# Reshaping a minibinder for ribosomal silencing factor RsfS

Our target was the ribosomal silencing factor RsfS from unclassified Candidatus Omnitrophota.

Target sequence: MAAKKKVTLGKTITGKEKALKILSFALGKKAQDPIIIDIRSLSHFCDYFILCSGTSQRHARAIYEEVIKSSKKNKIGIHHCENDSSSSWLLVDYYDIIMHIFTEESREFYGIERLWREAKRIRIPKKVLGNTEFNS

Starting binder: NSMRRLAHGFIRAIKSPSAEEFKKLGELLKKNASPEMIETTLKLLERQADDHPVFSDEMKKNIEKMKKLL

Here is the predicted structure of the unmutated complex.
């Protein structure tokens, strides 16, 4: 019996739970160095940023495509997507969450995570980090 | 949504810190942002400018111009 699915009947995923699920899609494509930053108190653009890295432009694009595909499959609404291969900085905007997928080089160059160094980071459970098939 | 536009305008200003991009961001802030959101955005831009390996001085100048618009 799928009692856990009945408990969530009529409720959409939000907040930290939504951010962790979105991140798990990226980890399924072996996204590197993931962080989730709670920016609610610092910028008010959205509630959370998710940052992760691909090892190349091709890998970053593969992560991006997987995240979009899996988000649609899981009925997680996407507002906007930007794919800028010239900067190697891809993003998926979910309204309350913006996912940033960088190449390793672009992430170091822009250093945007230092902008929110005072912000809380959301703990990423080991199950999410180590299980690439968690939500695919 | 105005919040989405602000976030994307901020990202574009970081990617290409030209006078034109900062002017566009300033206009978005003036039209769509609360005073608190303006202040926090300016603080973030100043922090990025302080740490920028190439365009620090240009960003600082453009931030000051943007402050005068706001």
């Amino acid at each position: 019996m799928a009692a856990k699915k009945k408990v969530t009947l009529g409720k959409t995923i939000t907040g930290k739970e939504k951010a962790l699920k979105i991140l798990s899609f990226a980890l399924g494509k072996k996204a590197q160095d993931p962080i989730i930053i709670d920016i609610r108190s610092l910028s008010h653009f959205c509630d959370y940023f998710i940052l992760c890295s691909g090892t190349s432009q091709r890998h970053a694009r593969a992560i991006y495509e997987e995240v979009i595909k899996s988000s649609k499959k899981n009925k997680i609404g996407i507002h906007h997507c930007e794919n800028d291969s010239s900067s190697s900085w891809l993003l998926v905007d979910y309204y309350d969450i913006i996912m940033h997928i960088f190449t390793e080089e672009s992430r170091e160059f822009y250093g945007i995570e230092r902008l929110w160094r005072e912000a809380k980071r959301i703990r990423i459970p080991k199950k999410v980090l180590g299980n690439t098939e968690f939500n695919s | 949504n105005s919040m989405r536009r602000l976030a994307h305008g901020f990202i574009r200003a970081i990617k290409s810190p030209s006078a034109e991009e900062f002017k566009k961001l300033g206009e978005l802030l003036k039209k769509n942002a609360s005073p608190e959101m303006i202040e926090t955005t300016l603080k973030l831009l100043e922090r990025q400018a302080d740490d920028h390996p190439v365009f620090s001085d240009e960003m600082k100048k453009n931030i000051e111009k943007m402050k005068k618009l706001l």

All the structures and binding outcomes that follow were predicted by computation rather than measured.

## 1. L6V and F10K

We began with L6V and F10K in the binder's first helix, a pair strongly disfavored by the calculation. Both original side chains had rested against the target's F45, and F10 also reached target residues L115 and W116. The mutant could not be placed reliably on RsfS. Putting a charged lysine into that hydrophobic patch was the likelier problem, although valine also suits a helix less well than leucine. The starting design remained the current lead.

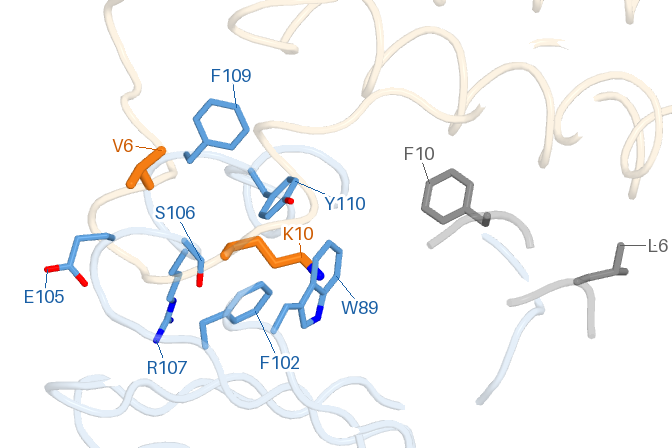
L6V and F10K laid onto the earlier pose near target W89, F109 and Y110, with old side chains gray, new ones orange and target residues blue. Each close-up shows one of several predicted models, with close polar atoms joined by dashes; the text counts only contacts that most of the models share.

## 2. R47I and D51T

R47I and D51T, in helix 3, left predicted affinity about the same. Isoleucine still touched the target's L115 but gave up arginine's hydrogen bond to that backbone and its salt bridge with target E118. Threonine, meanwhile, hydrogen-bonded to target R114, which the aspartate had only grazed. Gains and losses may have cancelled, and neither mutation was kept.

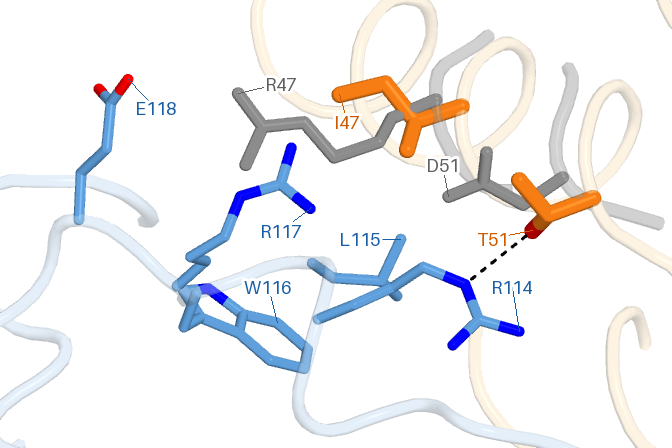
R47I and D51T beside target R114, L115 and E118.

## 3. K15A and L44F

Next came K15A in helix 1 and L44F in helix 3, together expected to reduce affinity sharply. The lysine had lain along target W89 and formed a salt bridge with target D84, while the leucine met target L115 and W116. No dependable binding arrangement emerged. Alanine lacks lysine's reach and charge, and phenylalanine may have been too bulky, so either could have been responsible.

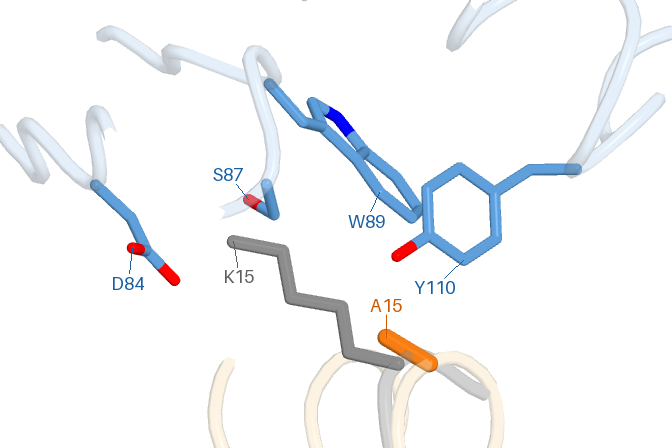
K15A superimposed on the earlier pose, near target D84, W89 and Y110.

## 4. H8L and T40S

The calculation favored H8L in helix 1 combined with T40S in helix 3. Leucine stayed against the target's H80 and traded histidine's hydrogen bond to target D93 for contact with target L91, a nonpolar partner on a strand. Serine lost threonine's contact with target L42 and only brushed target H44. Elsewhere, binder R12 gained a hydrogen bond to target H80, and binder L44 reached target F45.

A better hydrophobic match at position 8 was a plausible explanation, though the mutations were not tested separately. This mutant became the current lead.

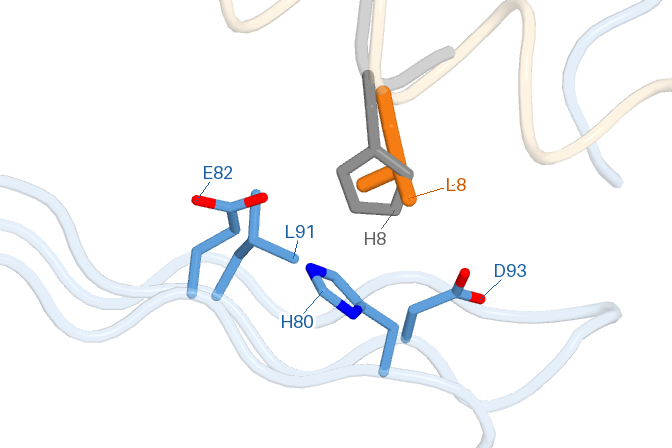
H8L among target H80, E82, L91 and D93.

## 5. R12T and D51E

With R12T in helix 1 and D51E in helix 3, predicted affinity fell steeply. The arginine had supplied a hydrogen bond to target H80 and a salt bridge to target E82, whereas the short threonine made no lasting contact. Glutamate did form a salt bridge with target R117, but that apparently could not replace what was lost along the strands.

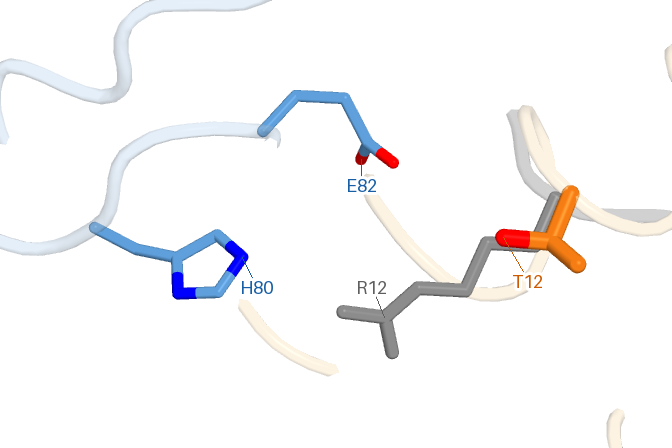
R12T opposite target H80 and E82.

## 6. F10L and D51F

The mutant carrying F10L and D51F was disfavored by the calculation. At binder position 10, leucine retained the target's F45 but no longer reached its L115 or W116. The new phenylalanine in helix 3 settled against target G111 and R114. This suggested that a ring bridging the hydrophobic patch was worth more than one added beside it.

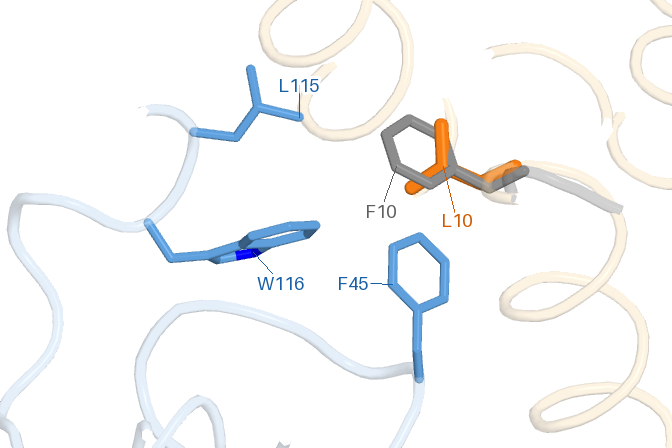
F10L with target F45, L115 and W116.

## 7. H52N and F55L

H52N, in the loop after helix 3, and F55L, in helix 4, were together expected to enhance affinity. Asparagine preserved the hydrogen bond to the backbone of target F109 while shedding histidine's packing against that residue. Leucine touched F109, as phenylalanine had. Perhaps smaller side chains fitted more comfortably, but no new contact explained the gain. Both mutations joined the current lead.

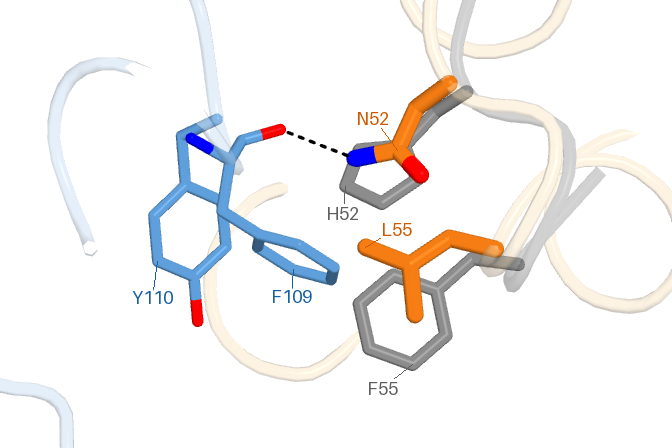
H52N and F55L next to target F109 and Y110.

## 8. A7L and R47Q

We then came to A7L in helix 1 and R47Q in helix 3, which the calculation disfavored. Alanine had touched only the target's F45, and leucine extended to its C46, F49 and I98 as well. However, neighboring binder residues L8 and I11 lost contact with target H80 and I98, respectively, hinting at crowding. Glutamine also surrendered arginine's bonds to target E118 and the L115 backbone, scarcely reaching L115 at all.

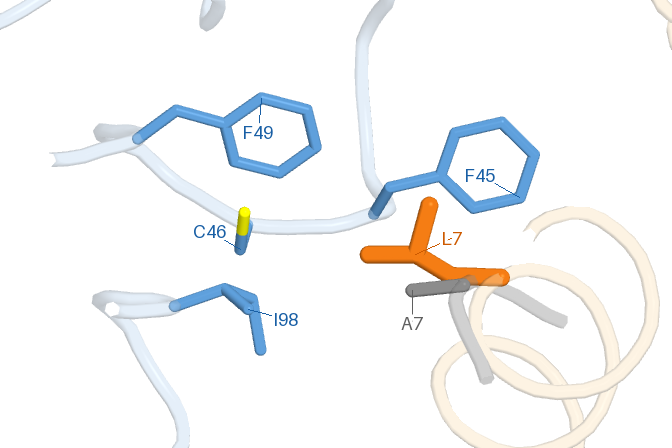
A7L facing target F45, C46, F49 and I98.

## 9. L8Y and N52H

A large loss of affinity was predicted for L8Y with N52H. Tyrosine hydrogen-bonded to target D93 but lost target L91, much like the starting histidine at position 8, and binder I11 parted from target I98 and H100. In the binder's loop, the restored histidine failed to keep the hydrogen bond to the backbone of target F109. Both positions may have contributed.

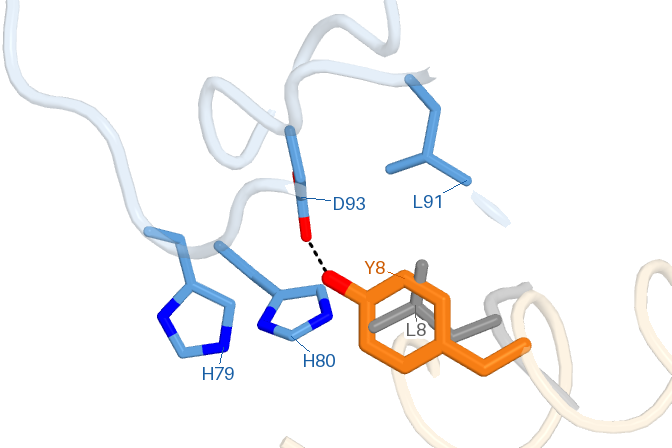
L8Y alongside target H80, L91 and D93.

## 10. L6I and D57P

The calculation was essentially indifferent to L6I in helix 1 paired with D57P in helix 4. Isoleucine made only glancing contact with target F45, where leucine had sat more snugly, while binder L55 picked up target Y110. Position 57 had no persistent partner before or after. These modest changes fitted the flat outcome, and the current lead stood.

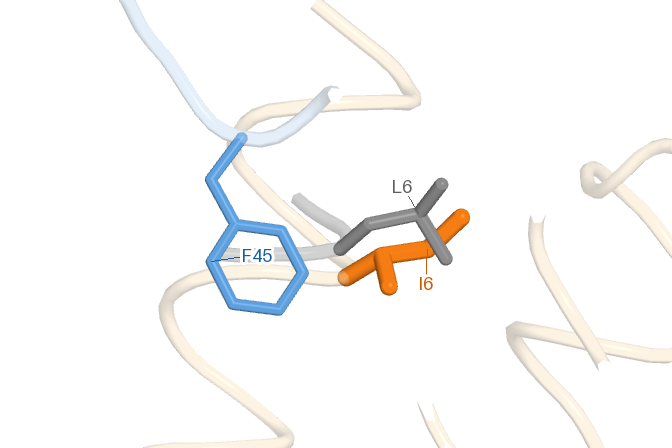
L6I beside target F45.

## 11. M3F and K15L

M3F, in the binder's opening loop, and K15L were strongly disfavored by the calculation. Methionine had touched target H44. In the current lead, lysine lay against target W89, hydrogen-bonded to its backbone and paired with target E82. The mutant's placement was too uncertain to assign contacts. Leucine cannot make lysine's side-chain hydrogen bond or salt bridge, which offered one explanation without excluding a cost from M3F.

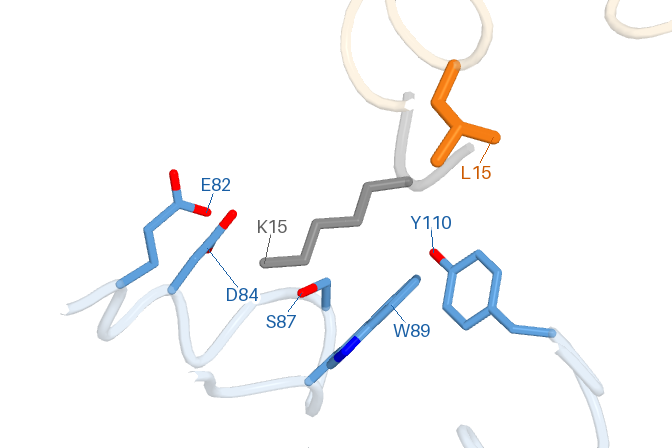
K15L overlaid on the earlier pose, with target E82, D84, W89 and Y110.

## 12. K15S and Q48F

K15S in helix 1 and Q48F in helix 3 were expected to reduce affinity greatly. Serine still touched target W89, but the bond to that residue's backbone and the salt bridge with target E82 disappeared. Phenylalanine lay against target Y110 and L115, sacrificing glutamine's hydrogen bond to the Y110 backbone. At both sites, simple contact seemed a poor substitute for well-placed polar groups.

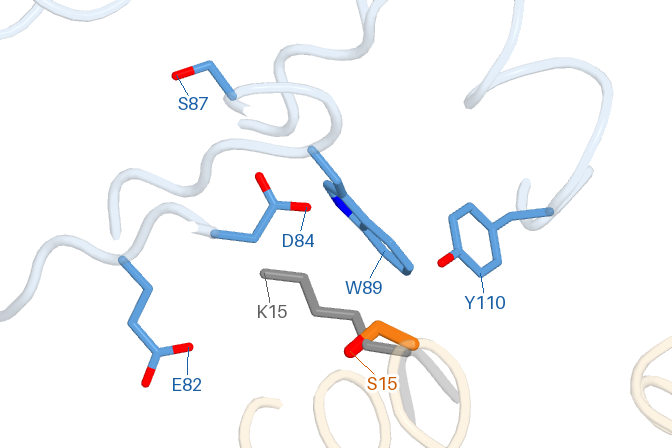
K15S near target E82, W89 and Y110.

## 13. L8D and R47I

The calculation heavily disfavored L8D with R47I. Aspartate lost leucine's hold on target H80 and L91, isoleucine lost arginine's polar links to target L115 and E118, and the binder shifted position. Because R47I had been tolerated in mutant 2, albeit in another context, suspicion fell mainly on L8D. A negative charge would probably sit poorly between the target's nonpolar L91 and acidic D93.

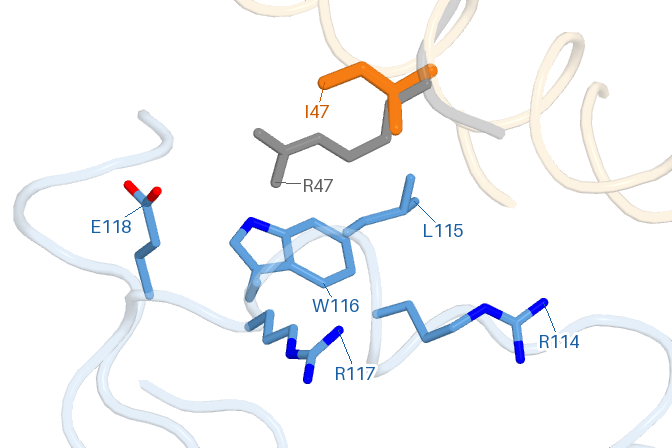
R47I with target L115, R117 and E118.

## 14. I11T and N52Y

For I11T in helix 1 and N52Y in the loop, predicted affinity dropped substantially. Isoleucine had spanned the target's W89, L91, I98 and H100, and the smaller, more polar threonine kept only W89 and L91. Binder L8 also lost its contact with L91. Tyrosine exchanged the hydrogen bond to target F109 for bonds to target G111 and R114. Thinner hydrophobic coverage of the strands was a likely cost, though the loop change could also have mattered.

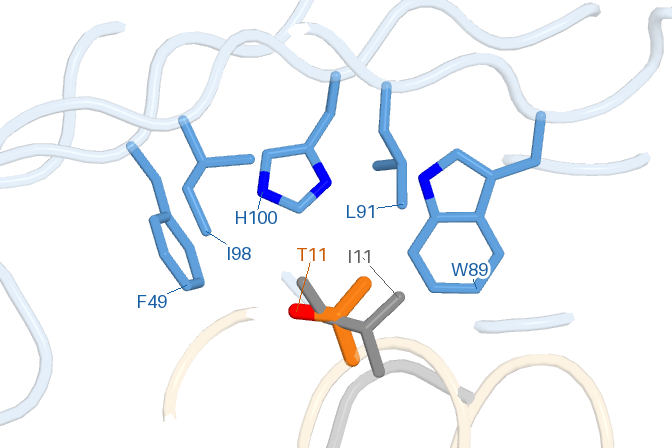
I11T over target W89, L91, I98 and H100.

## 15. R4D and L6I

R4D in the opening loop, together with L6I, was favored by the calculation. Arginine had leaned on target H79 and Y95, whereas aspartate had no stable partner. Its neighbors engaged instead: binder S2 met target H80, and binder R5 formed a salt bridge with target D93. Isoleucine maintained contact with target F45, although binder F10 lost target W116.

Since L6I had been part of a neutral pair in mutant 10, a loop rearrangement caused by R4D was the more plausible source of the gain. Both mutations entered the current lead.

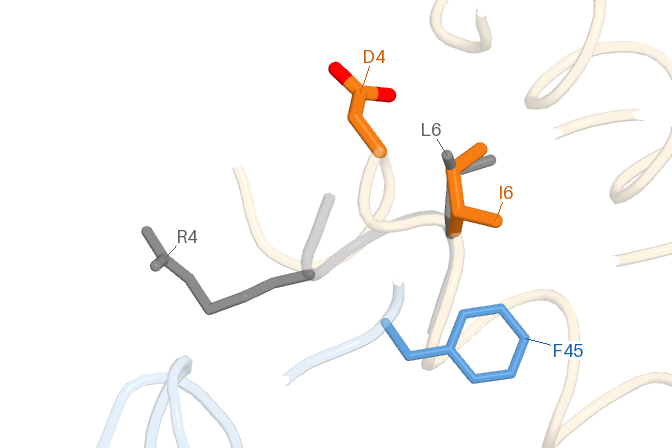
R4D and L6I with target F45, the earlier binder laid onto the new pose.

## 16. F10L and L44Y

F10L and L44Y were expected to reduce affinity severely. Leucine kept the target's F45 and exchanged its L115 for W116. Tyrosine, in helix 3, touched target F45, L115 and W116 just as leucine had, but binder R47 and Q48 lost their packing against target R117 and L115, respectively. The contacts explained the size of the drop only partly. Perhaps the larger, hydroxyl-bearing ring fitted this nonpolar patch poorly.

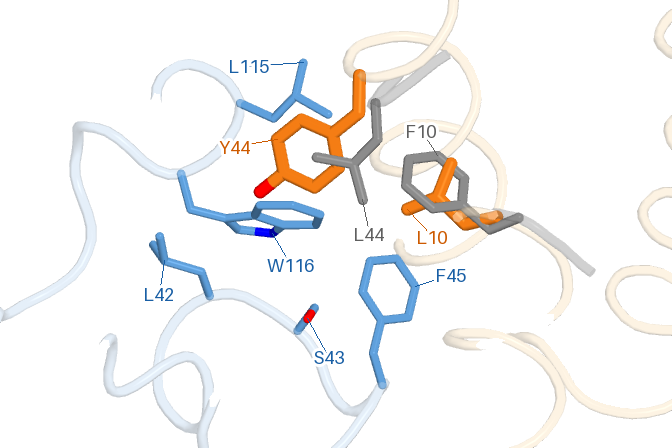
L44Y and F10L around target F45, L115 and W116.

## 17. S2Q and Q48V

The calculation disfavored S2Q in the opening loop with Q48V in helix 3. Each removed a hydrogen bond, serine's to target H80 and glutamine's to the backbone of target Y110. Valine still touched target L115, but the salt bridges from binder R47 and D51 to target E118 and R117 also vanished. The loss of these polar links probably accounted for the decline.

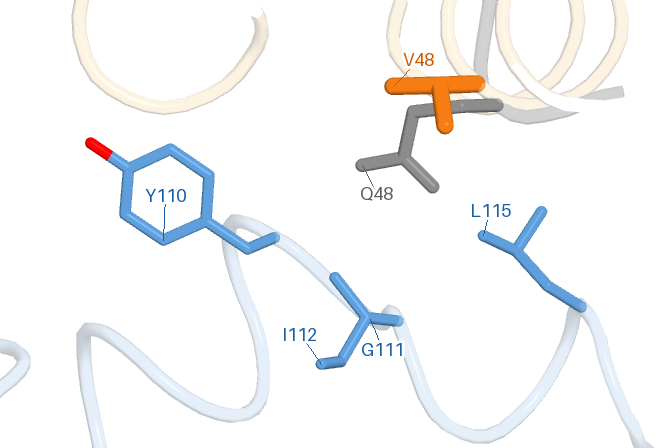
Q48V near target Y110, I112 and L115.

## 18. A7Y and M37L

A7Y in helix 1 and M37L in helix 3 were expected to reduce affinity. Tyrosine reached beyond the target's F45 to its F49, I98 and H100, hydrogen-bonding to the histidine. Leucine touched target F45 where methionine had touched target H44. Yet binder L8, F10 and Q48 lost contact with target D93, F45 and L115, respectively. As with A7L, a larger residue seemed to gain contacts at its neighbors' expense.

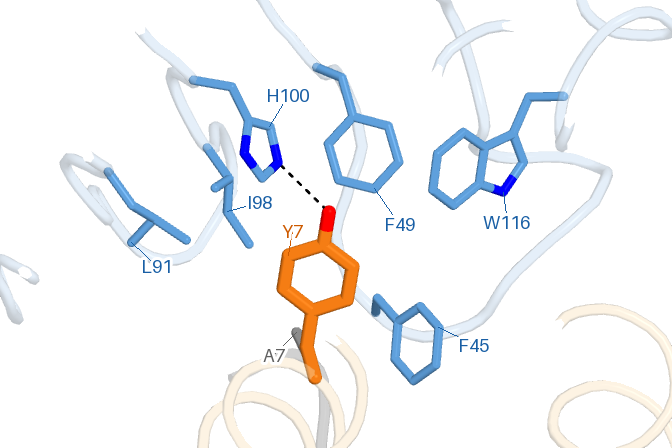
A7Y among target F45, F49, I98 and H100.

## What RsfS wants from a binder

The best design overall was mutant 15, carrying R4D, L6I, H8L, T40S, H52N and F55L. The calculation strongly favored it over the start and modelled its interface with confidence.

Final binder: NSMDRIALGFIRAIKSPSAEEFKKLGELLKKNASPEMIESTLKLLERQADDNPVLSDEMKKNIEKMKKLL

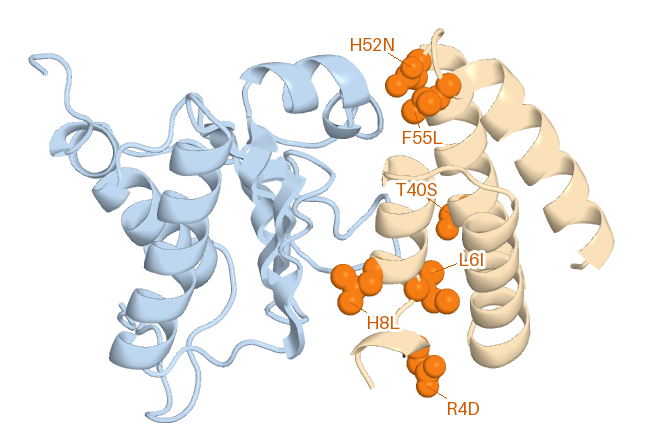
The final complex, with the target pale blue, the binder pale orange and side chains that differ from the start as orange spheres.

Because mutations came in pairs, the lessons for single positions remained inferences. The predictions favored a hydrophobic center, with binder L8 and I11 covering the target's strands around L91, and binder F10 and L44 meeting its patch of F45, L115 and W116. A small alanine was preferred at binder position 7.

Around that center, they favored polar side chains with suitable reach: binder R12 and K15 toward target H80, E82 and W89, and binder Q48 and N52 toward the backbone of target Y110 and F109. The preferred opening loop brought binder S2 and R5 to target H80 and D93, while positions 6, 47 and 51 appeared more tolerant.

The predictions argued against polar or charged replacements in the center, shrinking F10, enlarging A7 or L44, and giving up the polar groups of binder R12, K15 or Q48. New contacts were generally not favored when they came at the expense of these.